Engineer: A histidine, able to both hydrogen-bond and pack, sits on a helix at this site, near a hydrophobic stretch. The target is a DUF4158 domain-containing protein from Ktedonobacterales: MKCQWEHEELIEHWILSAWDQAQVGNKTGATRLGFAVLLKFFQRKGRFPFFKNEIPGGIISFVATQVGVEPSEYLQYDWQGRTIEYHRALIRKALGFKESSQEDAAHATVAHDRSASARTSR

The starting binder is a nanobody: EVKLVESGGGLVQPGGSLRLSCAASGSISNFSLIGWYRQTPGKQRDLVADIFSNGNTIYGDSVKGRFTISRDNTKNTVYLQMNSLKPEDTAVYYCYGVANSKRRYWGQGTQVTVSS

Here is the predicted structure of the unmutated complex.
């Protein structure tokens, strides 16, 4: 990490909570890292990434350290396979439970993130 | 109401070593991350090191290979071992933590001075 502002973004938005770690569960390798990245991205942006390289390598490394996986394993996560579709479904379901218990805050957060995600490529 | 208290700062000659401590008033198992940053007057804060609850670590580029962050759950303390100290390492060193609840905590800082 080259500067304080990059580290502050990582701390603010890319630390896995105990709840996040529970969702990651006992997944391993590329599957573990890919899922963790999708989960945190969805929480930050209110959508899934449109493509693999939308997520900067510094974020990948920060998440990878927390889940005990080498950052290079991210290259092995299949962006067009059945596993990623399953992970997206799991994340939507898990956040649906979270939204029903934190409805007002979750809706406000998603609304704010929509304008930020409009700047990403398709 | 967790508090983080730094200790172990001081004056040391170039090439010397120093160990900083960050003592928590509660269990450090309740933190997702504990770490150190440093501040030199007139400059931006530098990441020194992070340690996560799983024991994995991140270091700033300028301290890799010289500094080691570690944790002792029985003493609720995180340590920063600083070896091969250089004048450029002179700064106020701050402990910080991010709890599992996402609440942030900061220490008041401890001065490290590396000088002949």
């Amino acid at each position: 990490m080259k500067c304080q502002w990059e580290h502050e973004e990582l701390i603010e938005h890319w630390i896995l909570s105990a709840w996040d770690q529970a969702q990651v569960g006992n997944k391993t390798g590329a599957t573990r890292l890919g899922f963790a990245v999708l989960l945190k991205f969805f929480q930050r942006k209110g959508r899934f990434p449109f493509f693999k390289n939308e997520i900067p390598g510094g974020i990948i490394s920060f998440v990878a350290t927390q889940v005990g996986v080498e950052p290079s394993e991210y290259l092995q996560y299949d962006w067009q396979g059945r596993t990623i579709e399953y992970h997206r479904a799991l994340i939507r379901k898990a956040l649906g439970f979270k939204e029903s218990s934190q409805e007002d805050a979750a809706h406000a957060t998603v609304a704010h993130d929509r304008s930020a995600s409009a700047r990403t490529s398709r | 109401e967790v508090k983080l208290v730094e200790s172990g700062g001081g004056l040391v000659q170039p090439g010397g070593s120093l160990r900083l401590s960050c003592a928590a008033s509660g269990s450090i198992s309740n933190f997702s991350l504990i770490g150190w940053y440093r501040q030199t007057p007139g400059k931006q804060r530098d990441l020194v090191a992070d340690i996560f609850s799983n024991g994995n670590t991140i270091y700033g580029d300028s301290v890799k290979g010289r500094f080691t962050i570690s944790r002792d759950n029985t003493k609720n303390t995180v340590y920063l071992q600083m070896n091969s100290l250089k004048p450029e390492d002179t700064a106020v060193y701050y402990c910080y933590g991010v709890a599992n609840s996402k609440r942030r905590y900061w220490g008041q800082g401890t001065q490290v001075t590396v000088s002949s």

Analyst: That histidine is the target's His7, numbering sequentially along each chain. All structures and outcomes here are a structural model's predictions, plausible but unverified by measurement. Each mutant is compared with the parent, the best binder so far.

Engineer: In the binder's CDR2, Asp50 hydrogen-bonds to target His7, and Asn54 to the backbone of target Thr65 and Gln66. What would you expect from aspartate 50 to glutamate with asparagine 54 to phenylalanine?

Analyst: Expect much weaker binding. Glu50 still reaches His7, but binder Tyr96 stops packing there. Phe54 rests against target Gln21 instead of bonding to the backbone. Its ring cannot replace an amide's hydrogen bonds, which may explain the loss.

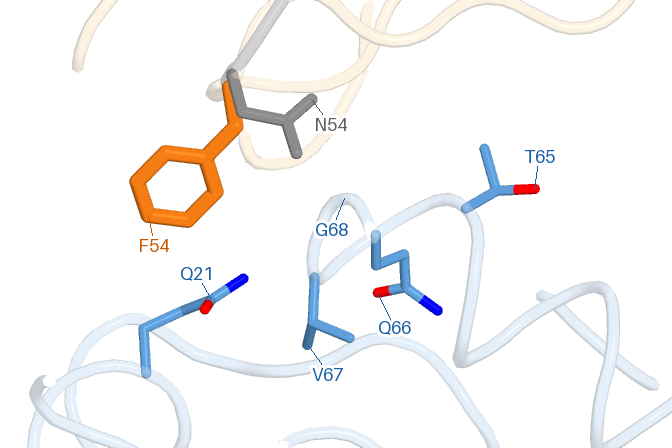
Asparagine 54 to phenylalanine near target Gln21, Thr65 and Gln66, with the old side chain gray, the new orange and target residues blue. These views use one predicted model apiece and draw its polar contacts as dashes; the discussion ignores those that don't recur across predictions.

Engineer: Nearby, binder Ile58 packs against target Phe62 and Thr65. Characterise asparagine 54 to glutamine with isoleucine 58 to valine.

Analyst: Impaired binding is predicted. Gln54 bonds only to Gln66, and Val58 touches only Thr65. One side chain is probably too long and the other too short, and new contacts elsewhere with target Gln4 and Ile11 don't compensate.

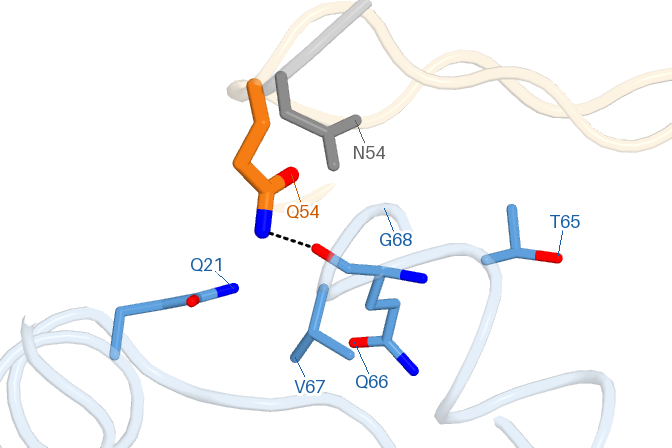
Asparagine 54 to glutamine beside target Thr65 and Gln66.

Engineer: In CDR3, Lys102 lies near the target's similarly charged Lys40, while Arg104 forms salt bridges with target Glu8 and Glu12 and leans on Ile11. Does lysine 102 to glycine with arginine 104 to serine damage binding?

Analyst: It does; predicted binding suffers. Neither replacement keeps steady contact. Losing the salt bridges may cost more than relieving the repulsion gains, and glycine could loosen the loop.

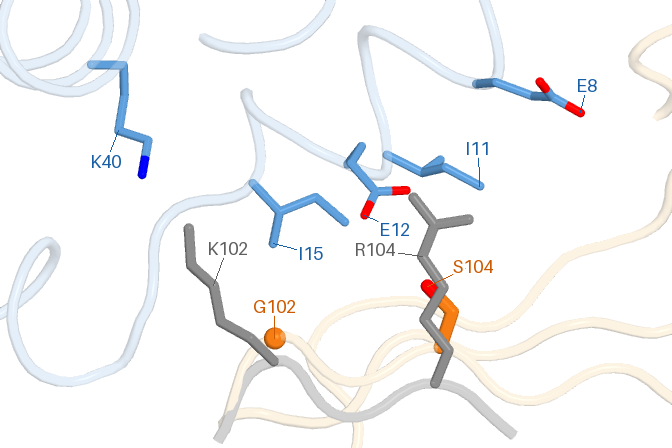
Arginine 104 to serine and lysine 102 to glycine near target Glu8, Glu12 and Lys40.

Engineer: CDR3's Tyr96 hydrogen-bonds to target His7 and packs against it and Ile11. What should tyrosine 96 to phenylalanine with arginine 104 to serine do to binding?

Analyst: Probably weaken it, by the prediction. Phe96 keeps only Ile11, which Ser104 just grazes and binder Val98 now touches. Removing both the hydroxyl and the positive charge likely leaves this helix short of polar partners.

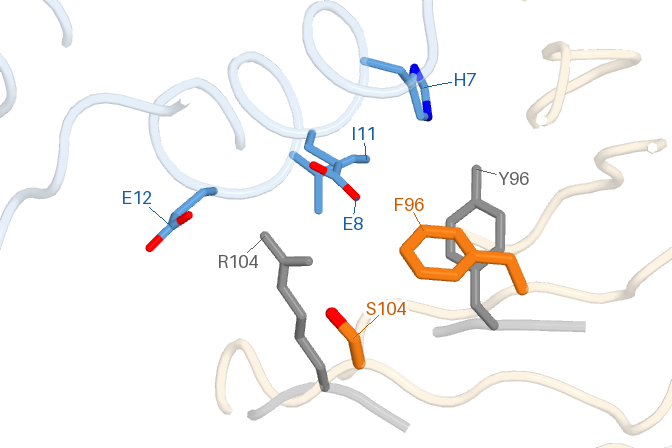
Arginine 104 to serine and tyrosine 96 to phenylalanine near target His7, Ile11 and Glu12.

Engineer: CDR2's Asn56 packs against target Thr65 and, like Asn54, bonds to its backbone. How would you categorise asparagine 54 to serine with asparagine 56 to serine?

Analyst: Affinity-reducing, as modelled. Ser56 preserves its contacts, but Ser54 loses hold, probably for lack of reach. Elsewhere, the binder gains backbone bonds near the target's N-terminus, while its Val98 replaces Arg104 against Ile11.

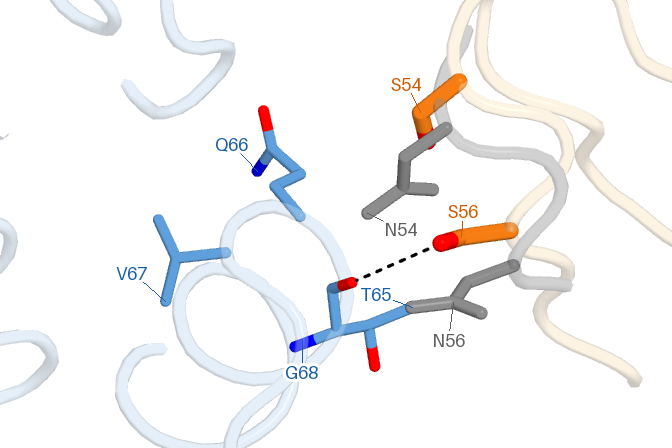
Asparagine 56 to serine and asparagine 54 to serine beside target Thr65 and Gln66.

Engineer: CDR2's Phe52 lies against target Phe62, Thr65 and Gln66, while Thr57 only brushes Thr65. What would you expect from phenylalanine 52 to glutamine with threonine 57 to isoleucine?

Analyst: Expect far weaker binding. No reliable bound arrangement emerges, so there are no new contacts to read. A flexible polar chain plausibly cannot cover that helical surface as a ring does.

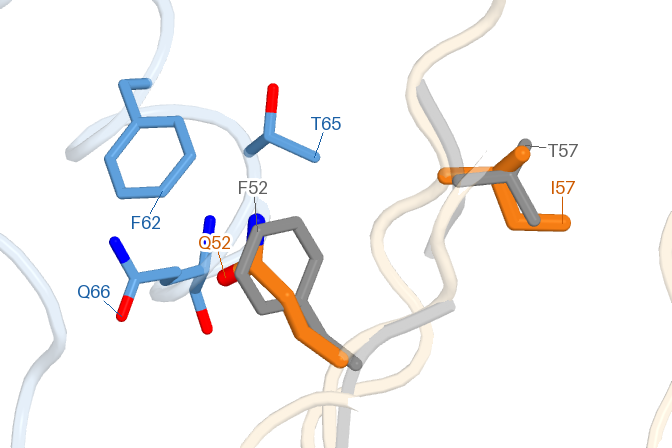
Phenylalanine 52 to glutamine and threonine 57 to isoleucine, laid onto the parent's pose beside target Phe62, Thr65 and Gln66.

Engineer: Binder Ile58 touches target Phe62 and Thr65, and Lys102 sits near target Lys40. Characterise isoleucine 58 to phenylalanine with lysine 102 to glycine.

Analyst: Binding is predicted to be impaired. Phe58 keeps both partners and adds target Ser61, while Gly102 has no steady contact. The contacts don't explain the decline; glycine's flexibility is one possibility.

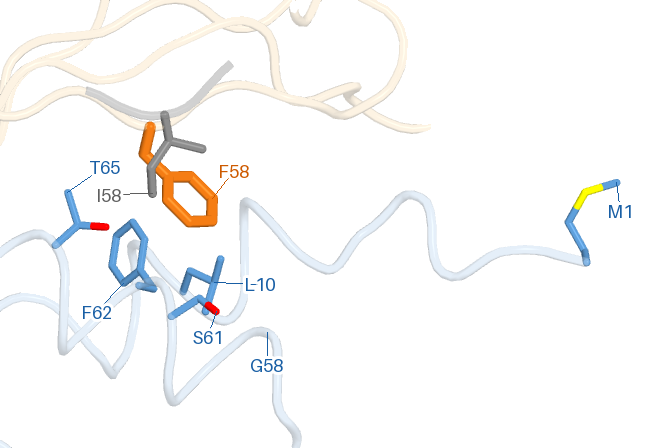
Isoleucine 58 to phenylalanine near target Ser61, Phe62 and Thr65.

Engineer: CDR3's Asn100 has no steady partner, whereas Phe52 covers target Phe62, Thr65 and Gln66. Does phenylalanine 52 to asparagine with asparagine 100 to leucine hurt binding?

Analyst: It does, severely, in the prediction. The binder cannot be placed with confidence. Losing the ring's broad packing surface is again a suspect, though Leu100 may contribute.

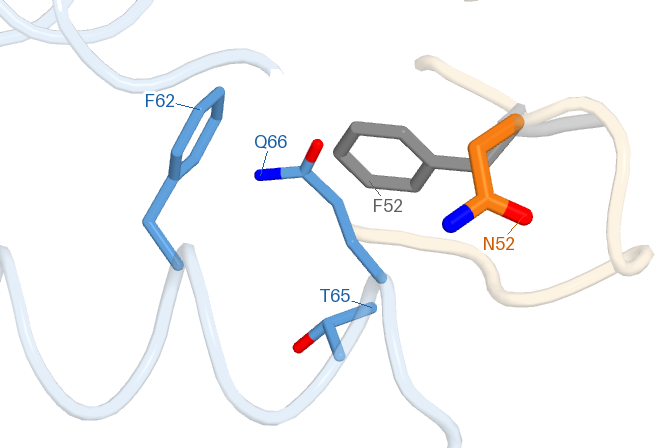
Phenylalanine 52 to asparagine, laid onto the parent's pose beside target Phe62, Thr65 and Gln66.

Engineer: CDR1's Leu33 packs against target Ile15. What should leucine 33 to phenylalanine do, together with lysine 102 to asparagine near target Lys40?

Analyst: Weaken predicted binding greatly. The complex has no dependable geometry. Phenylalanine is hydrophobic like leucine, but its rigid ring may be too bulky here.

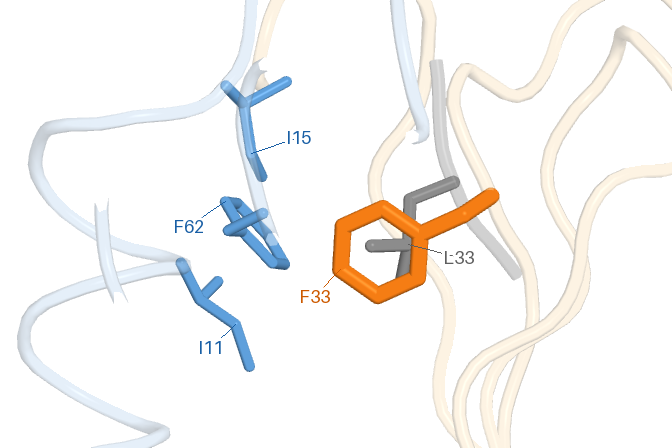
Leucine 33 to phenylalanine near target Ile11, Ile15 and Phe62.

Engineer: Binder Phe52 meets the target's Phe62 patch, and Tyr96 meets its His7 and Ile11. Categorise phenylalanine 52 to tyrosine with tyrosine 96 to asparagine.

Analyst: Strongly affinity-reducing, as computed, with the binder's placement uncertain. Asparagine probably cannot span His7 and Ile11, and Tyr52's added hydroxyl may be awkward to accommodate.

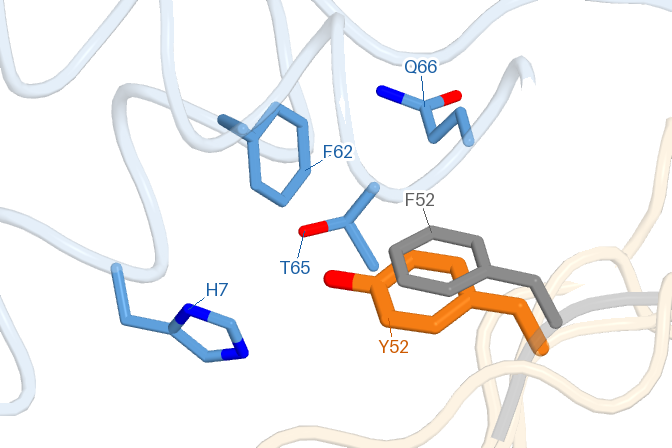
Phenylalanine 52 to tyrosine near target Phe62, Thr65 and Gln66.

Engineer: CDR1's Ile34 makes no steady target contact, and Lys102 faces target Lys40. What would you expect from isoleucine 34 to methionine with lysine 102 to leucine?

Analyst: Expect stronger binding, so this becomes the parent. Met34 stays off the target, while Leu102 packs against target Ile15 and Ser17. Binder Leu33 gains Ile11, and Asn100 forms a backbone-to-backbone bond with target Ala18, although Tyr96 stops packing on His7 and Arg104 on Ile11. Glycine and asparagine also removed the charge at 102, in mutants that fared worse, so leucine's hydrophobic packing may be the difference. Met34's share is unknown.

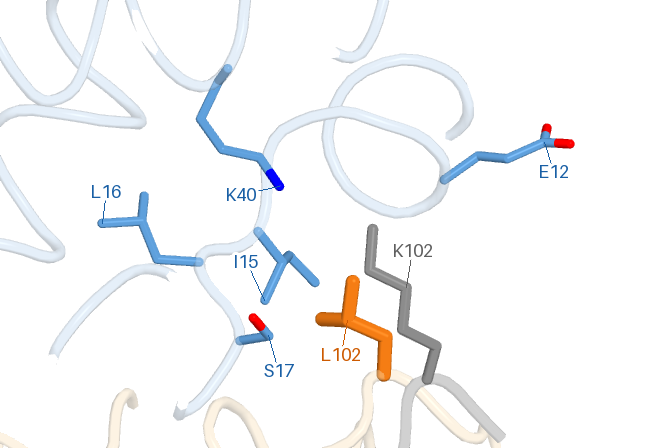
Lysine 102 to leucine near target Ile15, Ser17 and Lys40.

Engineer: In this parent, CDR1's Ser32 bonds to the backbone of target Leu16, and Asn56 to that of Thr65. Characterise serine 32 to valine with asparagine 56 to threonine.

Analyst: Badly impaired binding is predicted. Val32 trades the bond for packing on target Ile15, Thr56 scarcely meets Thr65, and Asn100 loses Ala18. Binder Asp61 gains a salt bridge to target Lys2, and Tyr96 and Arg104 recover their packing, but the lost backbone bonds apparently matter more.

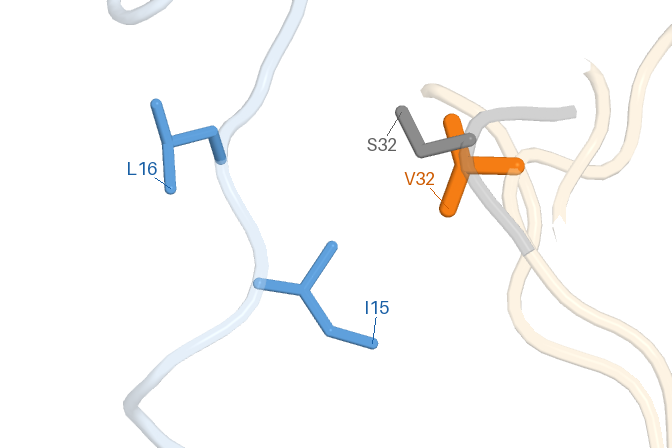
Serine 32 to valine beside target Ile15 and Leu16.

Engineer: Binder Leu33 now touches target Ile11 and Ile15, and Leu102 touches Ile15 and Ser17. Does leucine 33 to phenylalanine with leucine 102 to phenylalanine damage binding?

Analyst: It does; modelled binding falls sharply, and no trustworthy complex forms. Both rings may crowd Ile15. Phe33 has now accompanied a large loss with different companion mutations, suggesting limited room there.

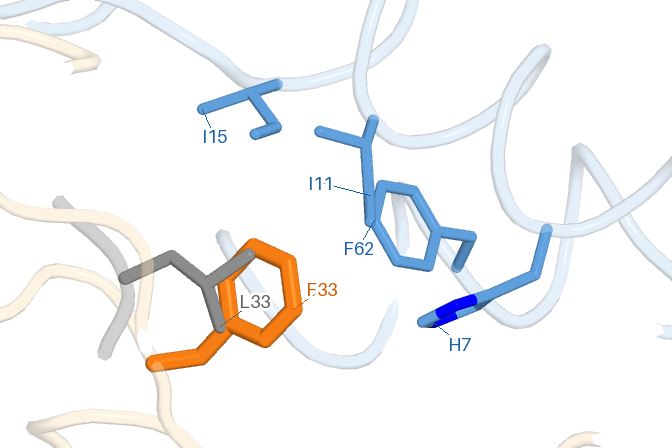
Leucine 33 to phenylalanine near target His7, Ile11 and Ile15.

Engineer: Binder Phe52 and Asn56 both lean on target Thr65. What should phenylalanine 52 to tyrosine with asparagine 56 to tyrosine do?

Analyst: Probably weaken binding a great deal; the prediction finds no convincing fit. Tyr56 may be too long to make the backbone bond that asparagine and serine manage.

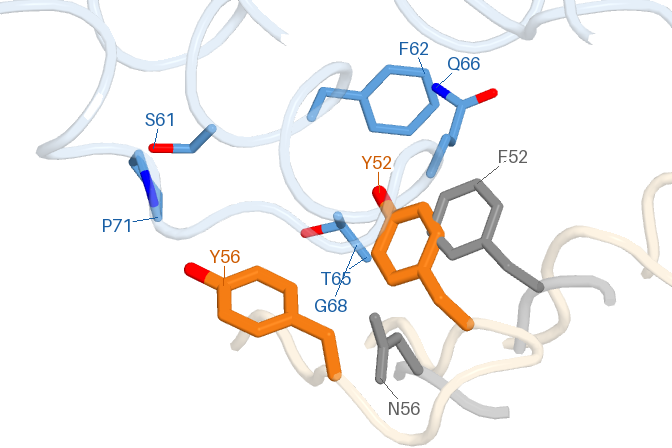
Phenylalanine 52 to tyrosine and asparagine 56 to tyrosine near target Phe62, Thr65 and Gln66.

Engineer: Binder Phe52 spans target Phe62, Thr65 and Gln66, and Leu102 spans Ile15 and Ser17. Categorise phenylalanine 52 to isoleucine with leucine 102 to valine.

Analyst: Strongly affinity-reducing, in the model. Ile52 retains only Gln66, Val102 loses steady contact, and Asn100's bond to target Ala18 disappears. Both replacements are hydrophobic but smaller, so shape and reach seem to matter too.

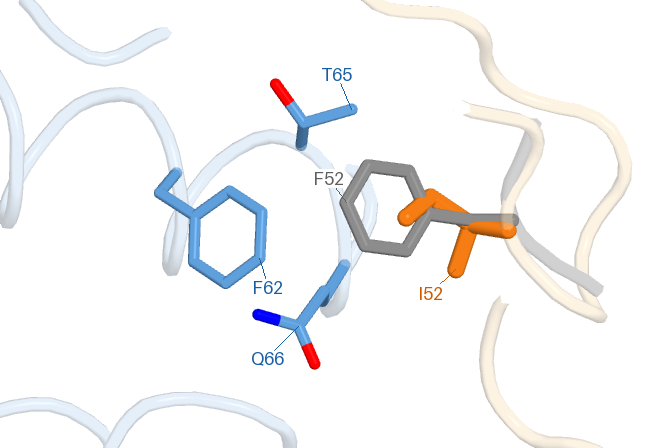
Phenylalanine 52 to isoleucine beside target Phe62, Thr65 and Gln66.

Engineer: Binder Tyr96 now packs on target Ile11 alone. What would you expect from tyrosine 96 to histidine, with phenylalanine 52 to tyrosine at the target's Phe62 patch?

Analyst: Expect much weaker binding. Tyr52 keeps phenylalanine's partners, but His96 has no steady contact, and framework Arg45 stops packing against target Gln4. The smaller, more polar ring at 96 probably suits Ile11 poorly, though Tyr52 isn't cleared.

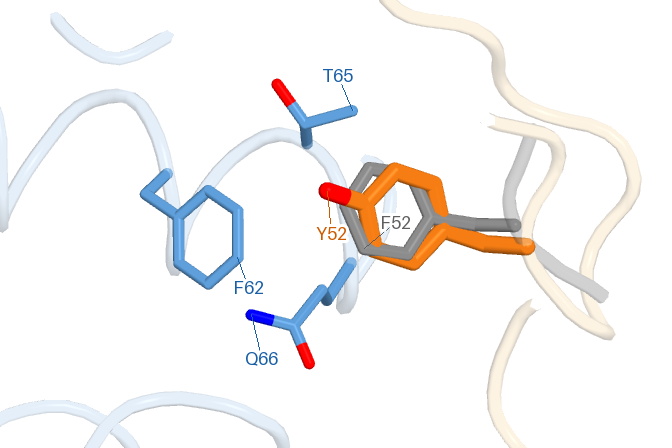
Phenylalanine 52 to tyrosine against target Phe62, Thr65 and Gln66.

Engineer: Binder Ser32 bonds to target Leu16, and Leu33 rests on Ile11 and Ile15. Characterise serine 32 to tryptophan with leucine 33 to tyrosine.

Analyst: Severely impaired binding is predicted, without a credible docked arrangement. Adjacent bulky rings likely overfill the space, and serine's small hydrogen-bonding side chain is gone.

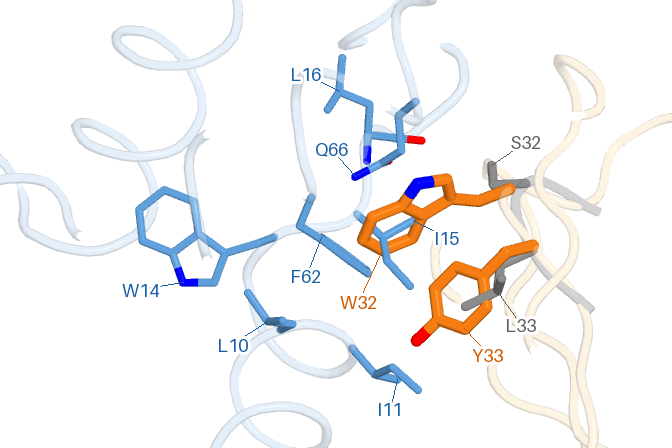
Serine 32 to tryptophan and leucine 33 to tyrosine, laid onto the parent's pose near target Ile11, Ile15 and Leu16.

Engineer: Take binder Phe52 by target Phe62, and Tyr96 by Ile11. Does phenylalanine 52 to tyrosine with tyrosine 96 to glycine harm binding?

Analyst: It does; computed binding suffers greatly. Tyr52 keeps its partners, but Gly96 loses Ile11, probably leaving a gap. Binder Asn56 stops packing on Thr65 and Ile58 on Phe62, while Ser32 gains Ile15. Tyr52 always comes with another mutation, so its own cost is unresolved.

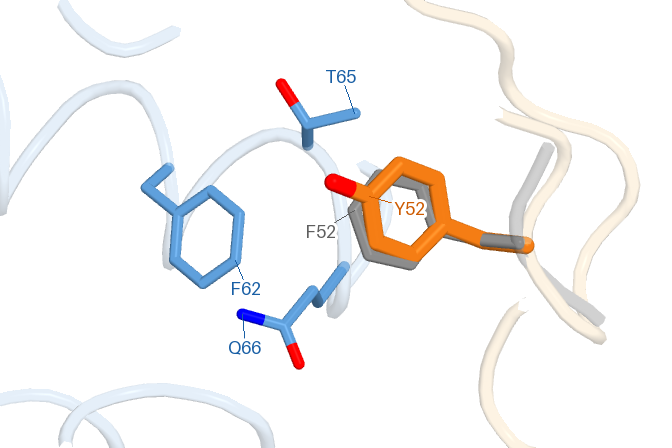
Phenylalanine 52 to tyrosine beside target Phe62, Thr65 and Gln66.

Engineer: CDR3's Ala99 has no steady partner, while Asn100 packs against target Ala18 and bonds to it backbone to backbone. What should alanine 99 to serine with asparagine 100 to threonine do?

Analyst: Probably strengthen binding, by the prediction, so both are kept. Ser99 makes no steady contact, and Thr100 meets Ala18 just as asparagine did. The contacts don't explain the gain; branched threonine might steady the loop, but neither mutation is isolated.

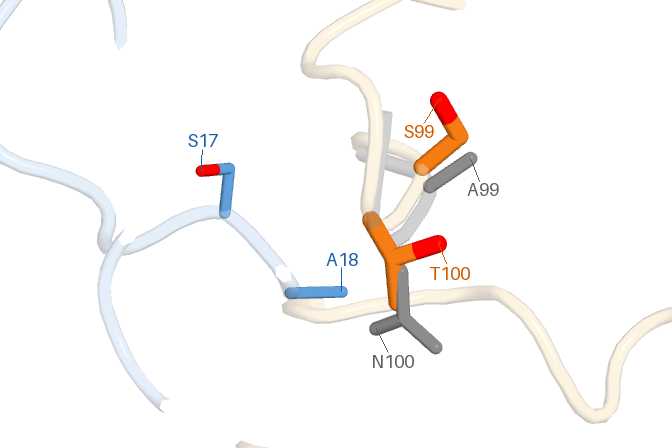
Asparagine 100 to threonine and alanine 99 to serine beside target Ser17 and Ala18.

Engineer: Which design is best overall?

Analyst: That one, carrying isoleucine 34 to methionine, alanine 99 to serine, asparagine 100 to threonine and lysine 102 to leucine. Its interface is confidently modelled, and its predicted binding is far better than the starting nanobody's.

The sequence is: EVKLVESGGGLVQPGGSLRLSCAASGSISNFSLMGWYRQTPGKQRDLVADIFSNGNTIYGDSVKGRFTISRDNTKNTVYLQMNSLKPEDTAVYYCYGVSTSLRRYWGQGTQVTVSS

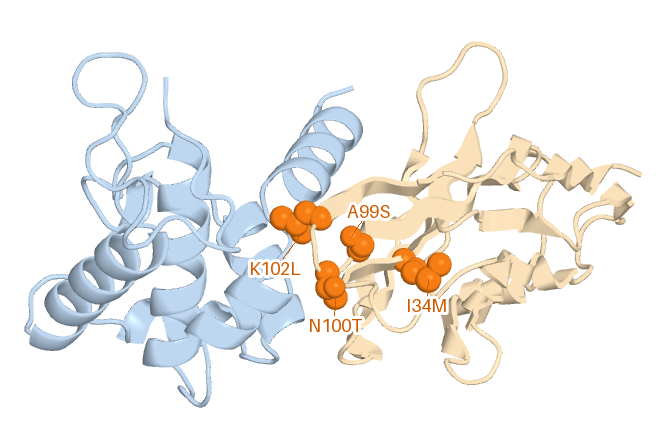
The whole final complex, with the target pale blue, the binder pale orange and side chains that differ from the start as orange spheres.

Engineer: So what does this target want from a binder?

Analyst: The predictions favor closely fitted hydrophobic side chains on two patches, though paired mutations leave individual contributions uncertain. Around target Ile11 and Ile15, those are the binder's Leu33, Tyr96, Val98 and Leu102. Against target Phe62 and Thr65, they are Phe52 and Ile58.

They also favor short polar side chains that reach the target's backbone: Ser32 for Leu16, Asn54 for Thr65 and Gln66, and Asn56 for Thr65. Binder Thr100 pairs its own backbone with Ala18. Target His7 takes a hydrogen bond from Asp50 and packing from framework Leu47, while target Glu12 suits the positive Arg104.

In the binder, the predictions argue against rings at 32, 33, 54 and 56, smaller side chains at 52 and 96, and losing the charge at 104. At 102, they favor leucine's size and neutrality over a lysine near the target's Lys40 or anything too short to reach its Ile15.